Engineer: The target is bacterial D,D-heptose 1,7-bisphosphate phosphatase: MPRAVFLDRDGVLIEDKHYLRHPDQVALLPGVPAGLERLLQAGFLPVVVSNQSGVGRGYFTEAEVDAVHARLQALLAARGIPLAHFYYCPHAPAKTPDEPGCACRKPAPGLILAAVSELGICLSDSYMIGDKRSDVGLGRAVGIPAILVTTGHGATELQRPGPTPDHVAADLDAAARWIVAREKARIRS

The starting minibinder is: MLSEKEFEEIFAEAFKEIKKYSGLPKSRASLLKVFYKIYRRYGKEEFERLFNILLEFFRSGEEEDY

Co-folded model of the target and the binder:
Amino acid sequence: MPRAVFLDRDGVLIEDKHYLRHPDQVALLPGVPAGLERLLQAGFLPVVVSNQSGVGRGYFTEAEVDAVHARLQALLAARGIPLAHFYYCPHAPAKTPDEPGCACRKPAPGLILAAVSELGICLSDSYMIGDKRSDVGLGRAVGIPAILVTTGHGATELQRPGPTPDHVAADLDAAARWIVAREKARIRS
Amino acid sequence: MLSEKEFEEIFAEAFKEIKKYSGLPKSRASLLKVFYKIYRRYGKEEFERLFNILLEFFRSGEEEDY
């Protein structure tokens, strides 16, 4: 039963560009290939969980989101790194209490629930990495350790109130190093 | 272990409660199938734990979504 590392896309894997919609905008952040390789070697399944509210806002389509994911996958495959599992919420945030919310916009658990259901993930052995307090909130809600990276929005998010991360890391590779060290400590104990 | 139809019948009222509080425009039918797969793979206790997490999110989010 695979254990996962759930990853935000923007600000964790790729540069965060406001309402990114074109594959040519995809740029890997420093340390991302090394960090993902480290997680894969440790036996973790990388799973992307992201909010893509630009779809619900009418700024881009799900087909454009899929093209961005295909580009990201291709960039990593060129480095020998598989990334095959992408879950995203296309909804705009609810604007009033009378509007229906959704189960999948982070910190709602729906993206993780879908991944657990489809991939057979051992959630209790899994981790969450993100650059926003909503990522930390998601990890805490489902009972897994949450790491906040200071790439993307993470440094700004630390200056704001919100759920406390289990660890703060400089980037994805630093988060991956912390996960591996934590797993080694658990095995030795 | 319940069949999918039995699961839908037993938990139909609970899923209506979620819709009542927040609505699920994209994933209404998919959430039922998602939770049935969780129930089948992980058992009743894990299903109930994760379902209650989603339920409490909607109750809290309903008060704070503004």

Where do they meet?

Analyst: Binder helix 2 lies against target L113, A114, V116 and S117, while helix 3 covers the target's A103 and P107 to P109. All structures and binding effects here come from assessing computer-built interfaces, not from measurement.

Engineer: Take L24E, K26Y, L54Y and F57I. L24 grazes target C102 and A103, K26 has no steady contact, L54 rests on A103 and P109, and F57 on P107 and A108. Is predicted binding weaker or stronger?

Analyst: Much weaker, with no reliable pose. Reshaping two hydrophobic contacts on helix 3 may spoil the fit. The start remains the baseline.

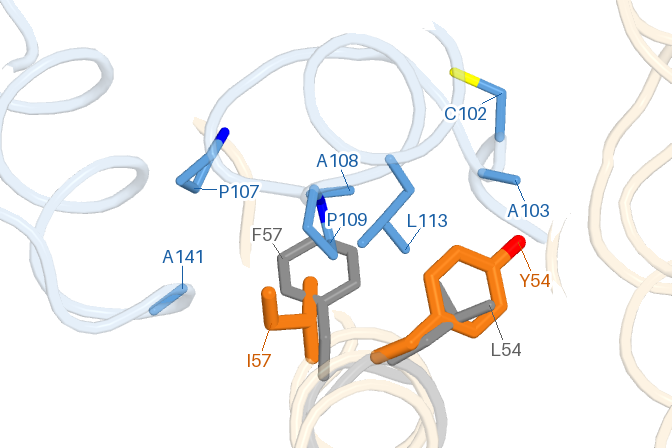
F57I and L54Y near target A103 and P107 to P109, with old side chains gray, new ones orange and target residues blue. Throughout, dashed lines are the polar contacts of just the one model drawn; the text follows the consensus of the predictions, so the two can differ.

Engineer: Should R41Q, E46R, R49Q and L50I go into affinity maturation? R41 touches target G120 and L50 touches L113; E46 and R49 skim L123, and R49 also V142.

Analyst: No; they seem to undermine predicted binding badly. No convincing pose emerges, so the cause is unclear.

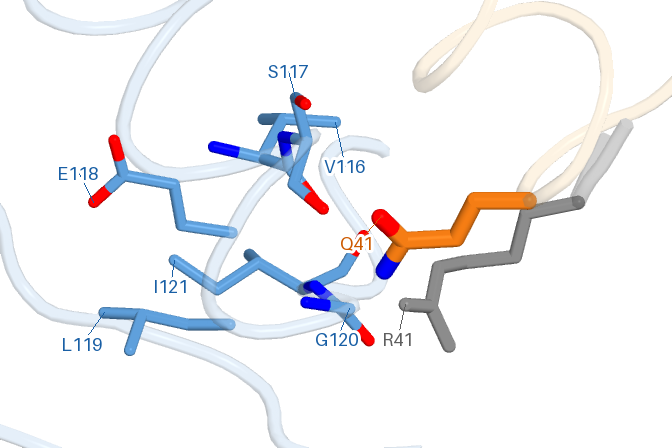
R41Q laid onto the earlier pose, near target S117, E118 and G120.

Engineer: Next are V34I, Y42Q, F58Y and E63Y. V34 meets target L113, A114 and S117. Y42 touches M1 and hydrogen-bonds to the backbone of V116, G120 and I121. F58 covers C102 and A103; E63 is free. Does the modelled binder attach better?

Analyst: Yes, and this becomes the baseline. The pose shifts. I34 keeps valine's partners and adds a backbone hydrogen bond to target S117, while Q42 retains M1 and the I121 bond. Y58 hydrogen-bonds to the backbone of G101 to A103, and Y63 touches G101. Tyrosine's hydroxyl may suit that exposed backbone, though no swap is isolated.

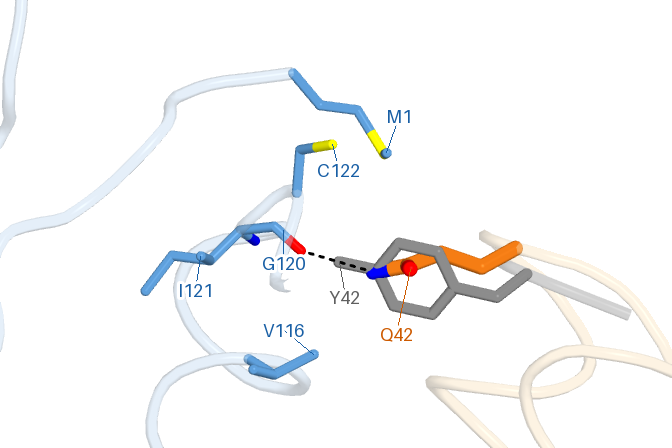
Y42Q near target M1, V116, G120 and I121.

Engineer: What about L24D and S27E? L24 now brushes target P100, and S27 brushes A103. Weaker or stronger?

Analyst: Stronger in the prediction, so both join the baseline. D24 has no steady contact, but E27 lies against target C102 and A103 and hydrogen-bonds to the A103 backbone. Glutamate's longer reach plausibly helps, although removing an exposed leucine could too.

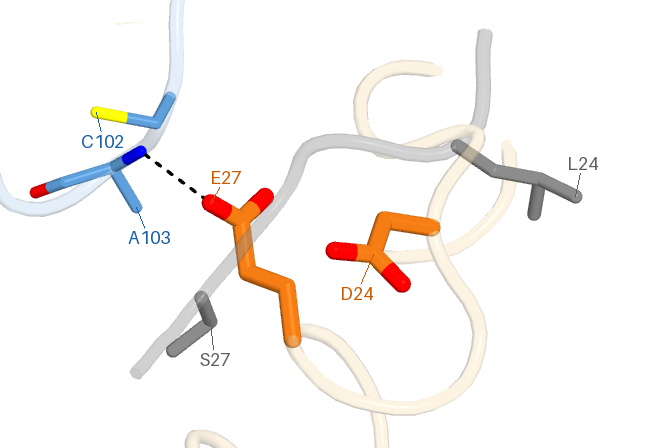
S27E and L24D near target C102 and A103.

Engineer: Are I34S, F57I, Y63L and D65K worth maturing? I34 contacts target L113, A114 and S117, F57 spans P107 to P109, and Y63 touches G101. D65 meets P93 and salt-bridges to R105.

Analyst: No; predicted binding falls sharply. The pose moves, S34 hardly reaches its partners, and I57 keeps only target P109. L63 moves to P107 and A108, and K65 loses contact. Reduced hydrophobic packing is a likely cause.

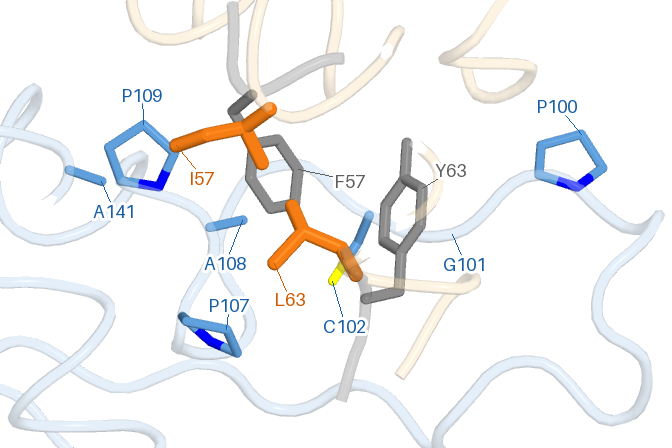
F57I and Y63L near target G101 and P107 to P109.

Engineer: Consider Y21F, F35L, E46R and L54K. Y21 and E46 graze target P100 and L123 respectively, F35 sits on L113, and L54 on P109. Is attachment expected to improve?

Analyst: No, it is expected to be far poorer, with no dependable pose. A charged lysine against the target's nonpolar P109 is one suspect, a smaller side chain over L113 another.

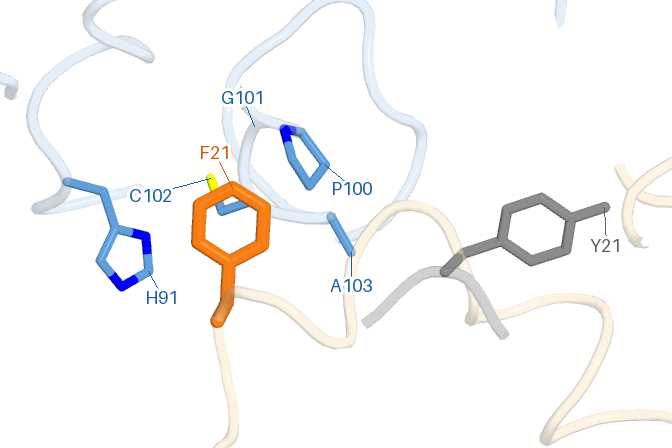
Y21F laid onto the earlier pose, near target H91 and P100.

Engineer: Now R41M and E46F. R41 hydrogen-bonds to the backbone of target S117 and E118, and E46 skims L123. Weaker or stronger?

Analyst: Much weaker, as modelled. F46 and binder L50 now pack against target L123, but M41 has no steady contact. Methionine's side chain cannot donate hydrogen bonds, and the added packing apparently fails to compensate.

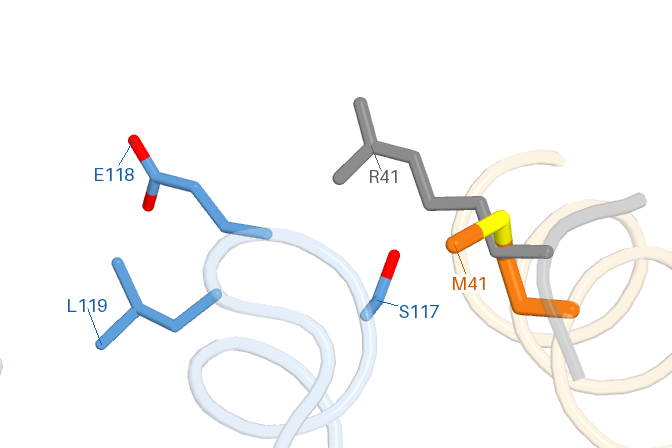
R41M near target S117, E118 and L119.

Engineer: Both F35 and L50 press on target L113. Do F35S and L50R belong in the maturation round?

Analyst: No; the mutant's predicted binding is far worse, and its placement is uncertain. A small polar group and a charged one probably make poor cover for that leucine.

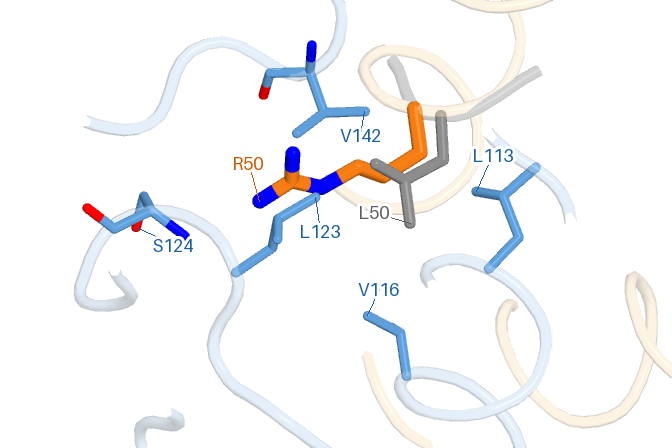
L50R laid onto the earlier pose, near target L113, V116 and L123.

Engineer: Try I10T, R41K, E64K and D65N. I10 has no steady target contact, and R41 bonds to the backbone of target S117 and E118. E64 and D65 salt-bridge to R105; E64 also hydrogen-bonds to S134, and D65 touches P93. Does the model show better attachment?

Analyst: Yes, making this the new baseline. K41 preserves both backbone bonds, while T10 and N65 sit free. The tail rearranges: K64 meets target D98, Y63 meets E99 and P100, and Y66 reaches P107. Binder Y58 also settles on P100. A less acidic tail may suit the target's acidic loop, despite the lost salt bridges.

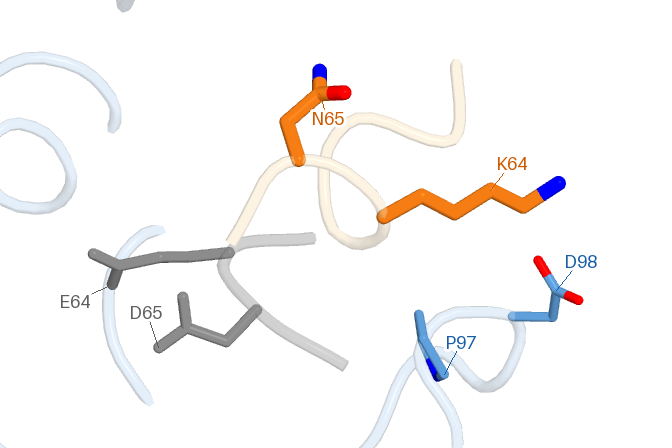
E64K and D65N near target P97 and D98, with the old binder laid onto the new pose.

Engineer: How about I38M, K41I, L54F and F57W? I38 rests on target V116 and S117, K41 bonds to S117 and E118, L54 touches P109, and F57 spans P107 to P109. Weaker or stronger?

Analyst: Predicted to be much weaker, without a trustworthy pose. Larger rings may crowd the target's prolines, and isoleucine cannot supply lysine's hydrogen bonds.

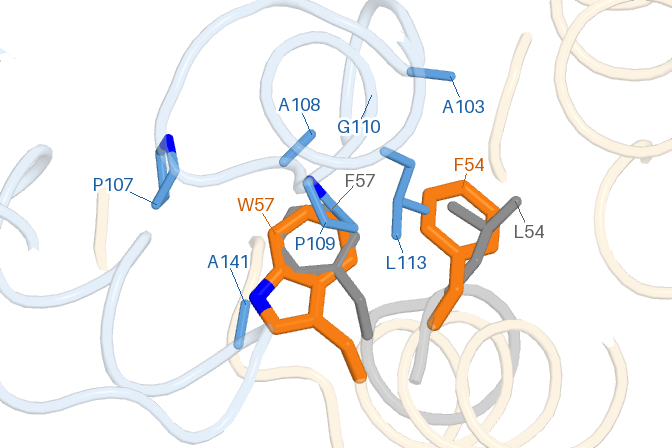
F57W and L54F near target P107, A108 and P109.

Engineer: Should E27I, K41E, Y63N and K64W go forward? E27 contacts target C102 and A103, K41 bonds to S117 and E118, Y63 lies on E99 and P100, and K64 on D98.

Analyst: No; they seem to damage computed binding severely. I27 keeps only target C102, E41 just brushes S117, N63 loses contact, and W64 moves to P107 and A108. Lost backbone bonds may matter, and E41 brings negative charge near target E118.

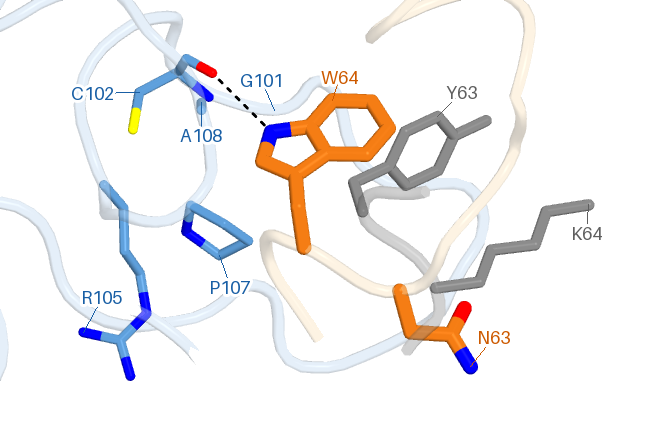
K64W and Y63N near target G101, P107 and A108, with the old binder laid onto the new pose.

Engineer: Then I18L and L55I, where neither original residue steadily touches the target. Is predicted attachment better?

Analyst: No, about as before, so the baseline stands. Neither replacement makes steady contact either, and such similar side chains probably leave the fold intact.

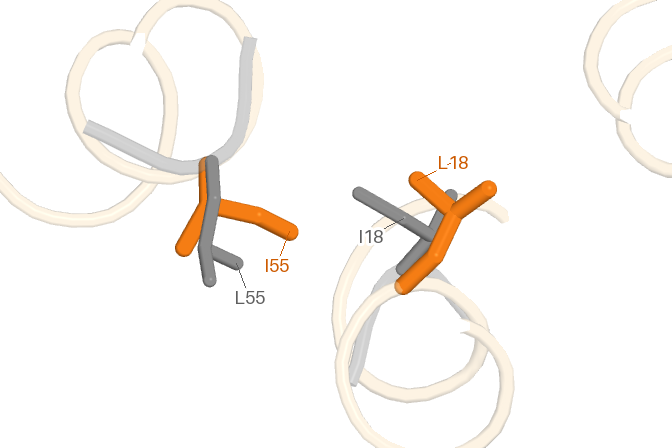
I18L and L55I, with no target residue close enough to draw.

Engineer: Take Q42K and L54N. Q42 touches target M1 and bonds to the I121 backbone; L54 rests on P109. Weaker or stronger?

Analyst: Far weaker by prediction, and no credible pose forms. Every replacement of L54 so far accompanies that result, suggesting leucine's size and nonpolar character both matter, though it never changes alone.

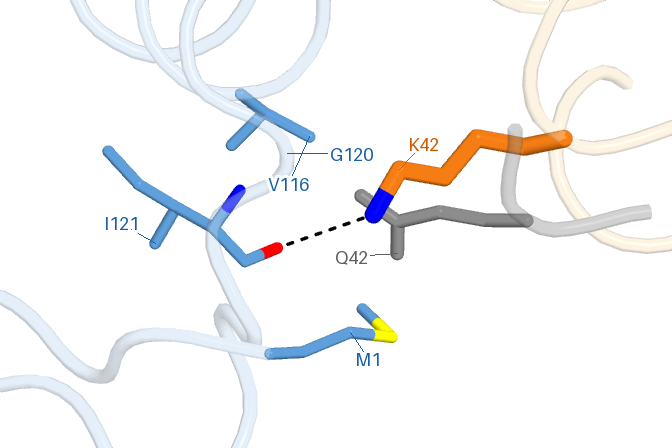
Q42K near target M1, G120 and I121.

Engineer: Would F57I and Y63L alone merit maturation? F57 covers target P107 to P109, and Y63 covers E99 and P100.

Analyst: No; expected binding drops steeply. I57 loses target P107, L63 leaves its partners for A108, and binder Y58 comes off P100. Flat rings probably cover these prolines better than branched side chains do.

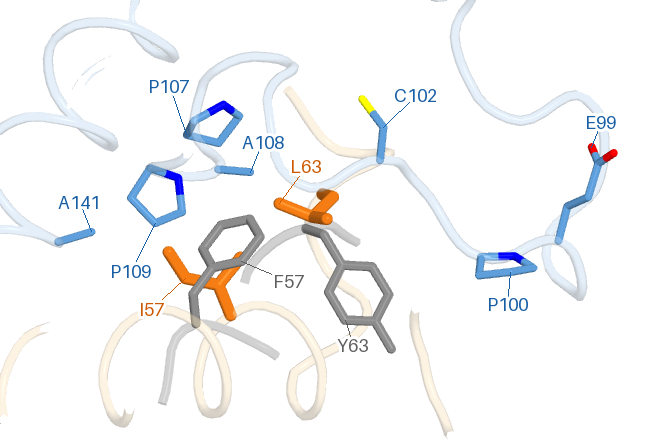
F57I and Y63L near target E99, P100 and P107 to P109.

Engineer: Consider I34A, K37R, Q42N and F57Y. I34 contacts target L113, A114 and S117, and K37 grazes S117. Q42 meets M1 and I121, and F57 spans P107 to P109. Does the modelled mutant attach better?

Analyst: No, less well, so the baseline holds. Y57 keeps phenylalanine's partners and R37 packs against target S117. However, A34 only skims L113 and S117, and N42 keeps the I121 bond but loses M1. Those shorter side chains may explain the decline.

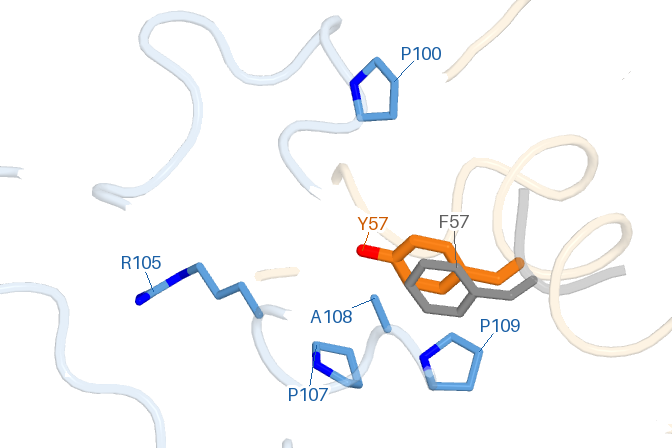
F57Y near target P107, A108 and P109.

Engineer: Which design is best overall?

Analyst: The baseline carrying I10T, L24D, S27E, V34I, R41K, Y42Q, F58Y, E63Y, E64K and D65N. Its interface is confidently modelled, and its predicted binding is far better than the start's: MLSEKEFEETFAEAFKEIKKYSGDPKERASLLKIFYKIYRKQGKEEFERLFNILLEFYRSGEYKNY

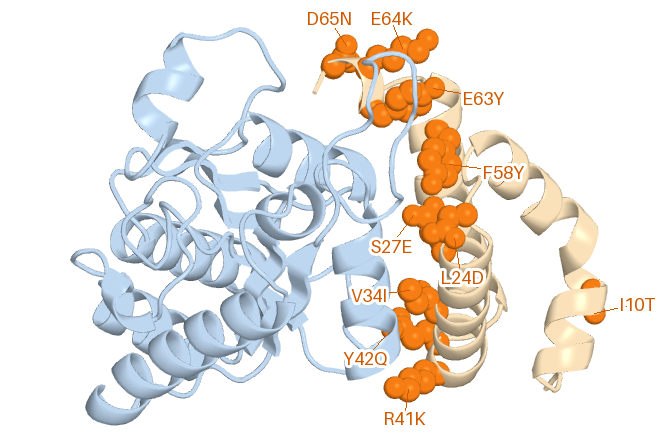
The final complex, with the target pale blue, the binder pale orange and side chains that differ from the start as orange spheres.

Engineer: What does this target want from a binder?

Analyst: The predictions favor a hydrophobic center: binder I34, F35 and L50 on target L113, I38 on V116, I53 and L54 on P109, and F57 across P107 to P109. Around it, they favor side chains that reach the target's backbone: E27 to A103, lysine or arginine at 41 to S117 and E118, and Q42 to I121. Binder tyrosines 58, 63 and 66 cover target prolines, with K64 beside the acidic D98.

They disfavor small residues at binder position 34, polar or charged ones in the center, larger rings at 54, losing the ring at 57 or 63, and losing the positive charge at 41. Since the swaps come in groups, each preference remains an inference.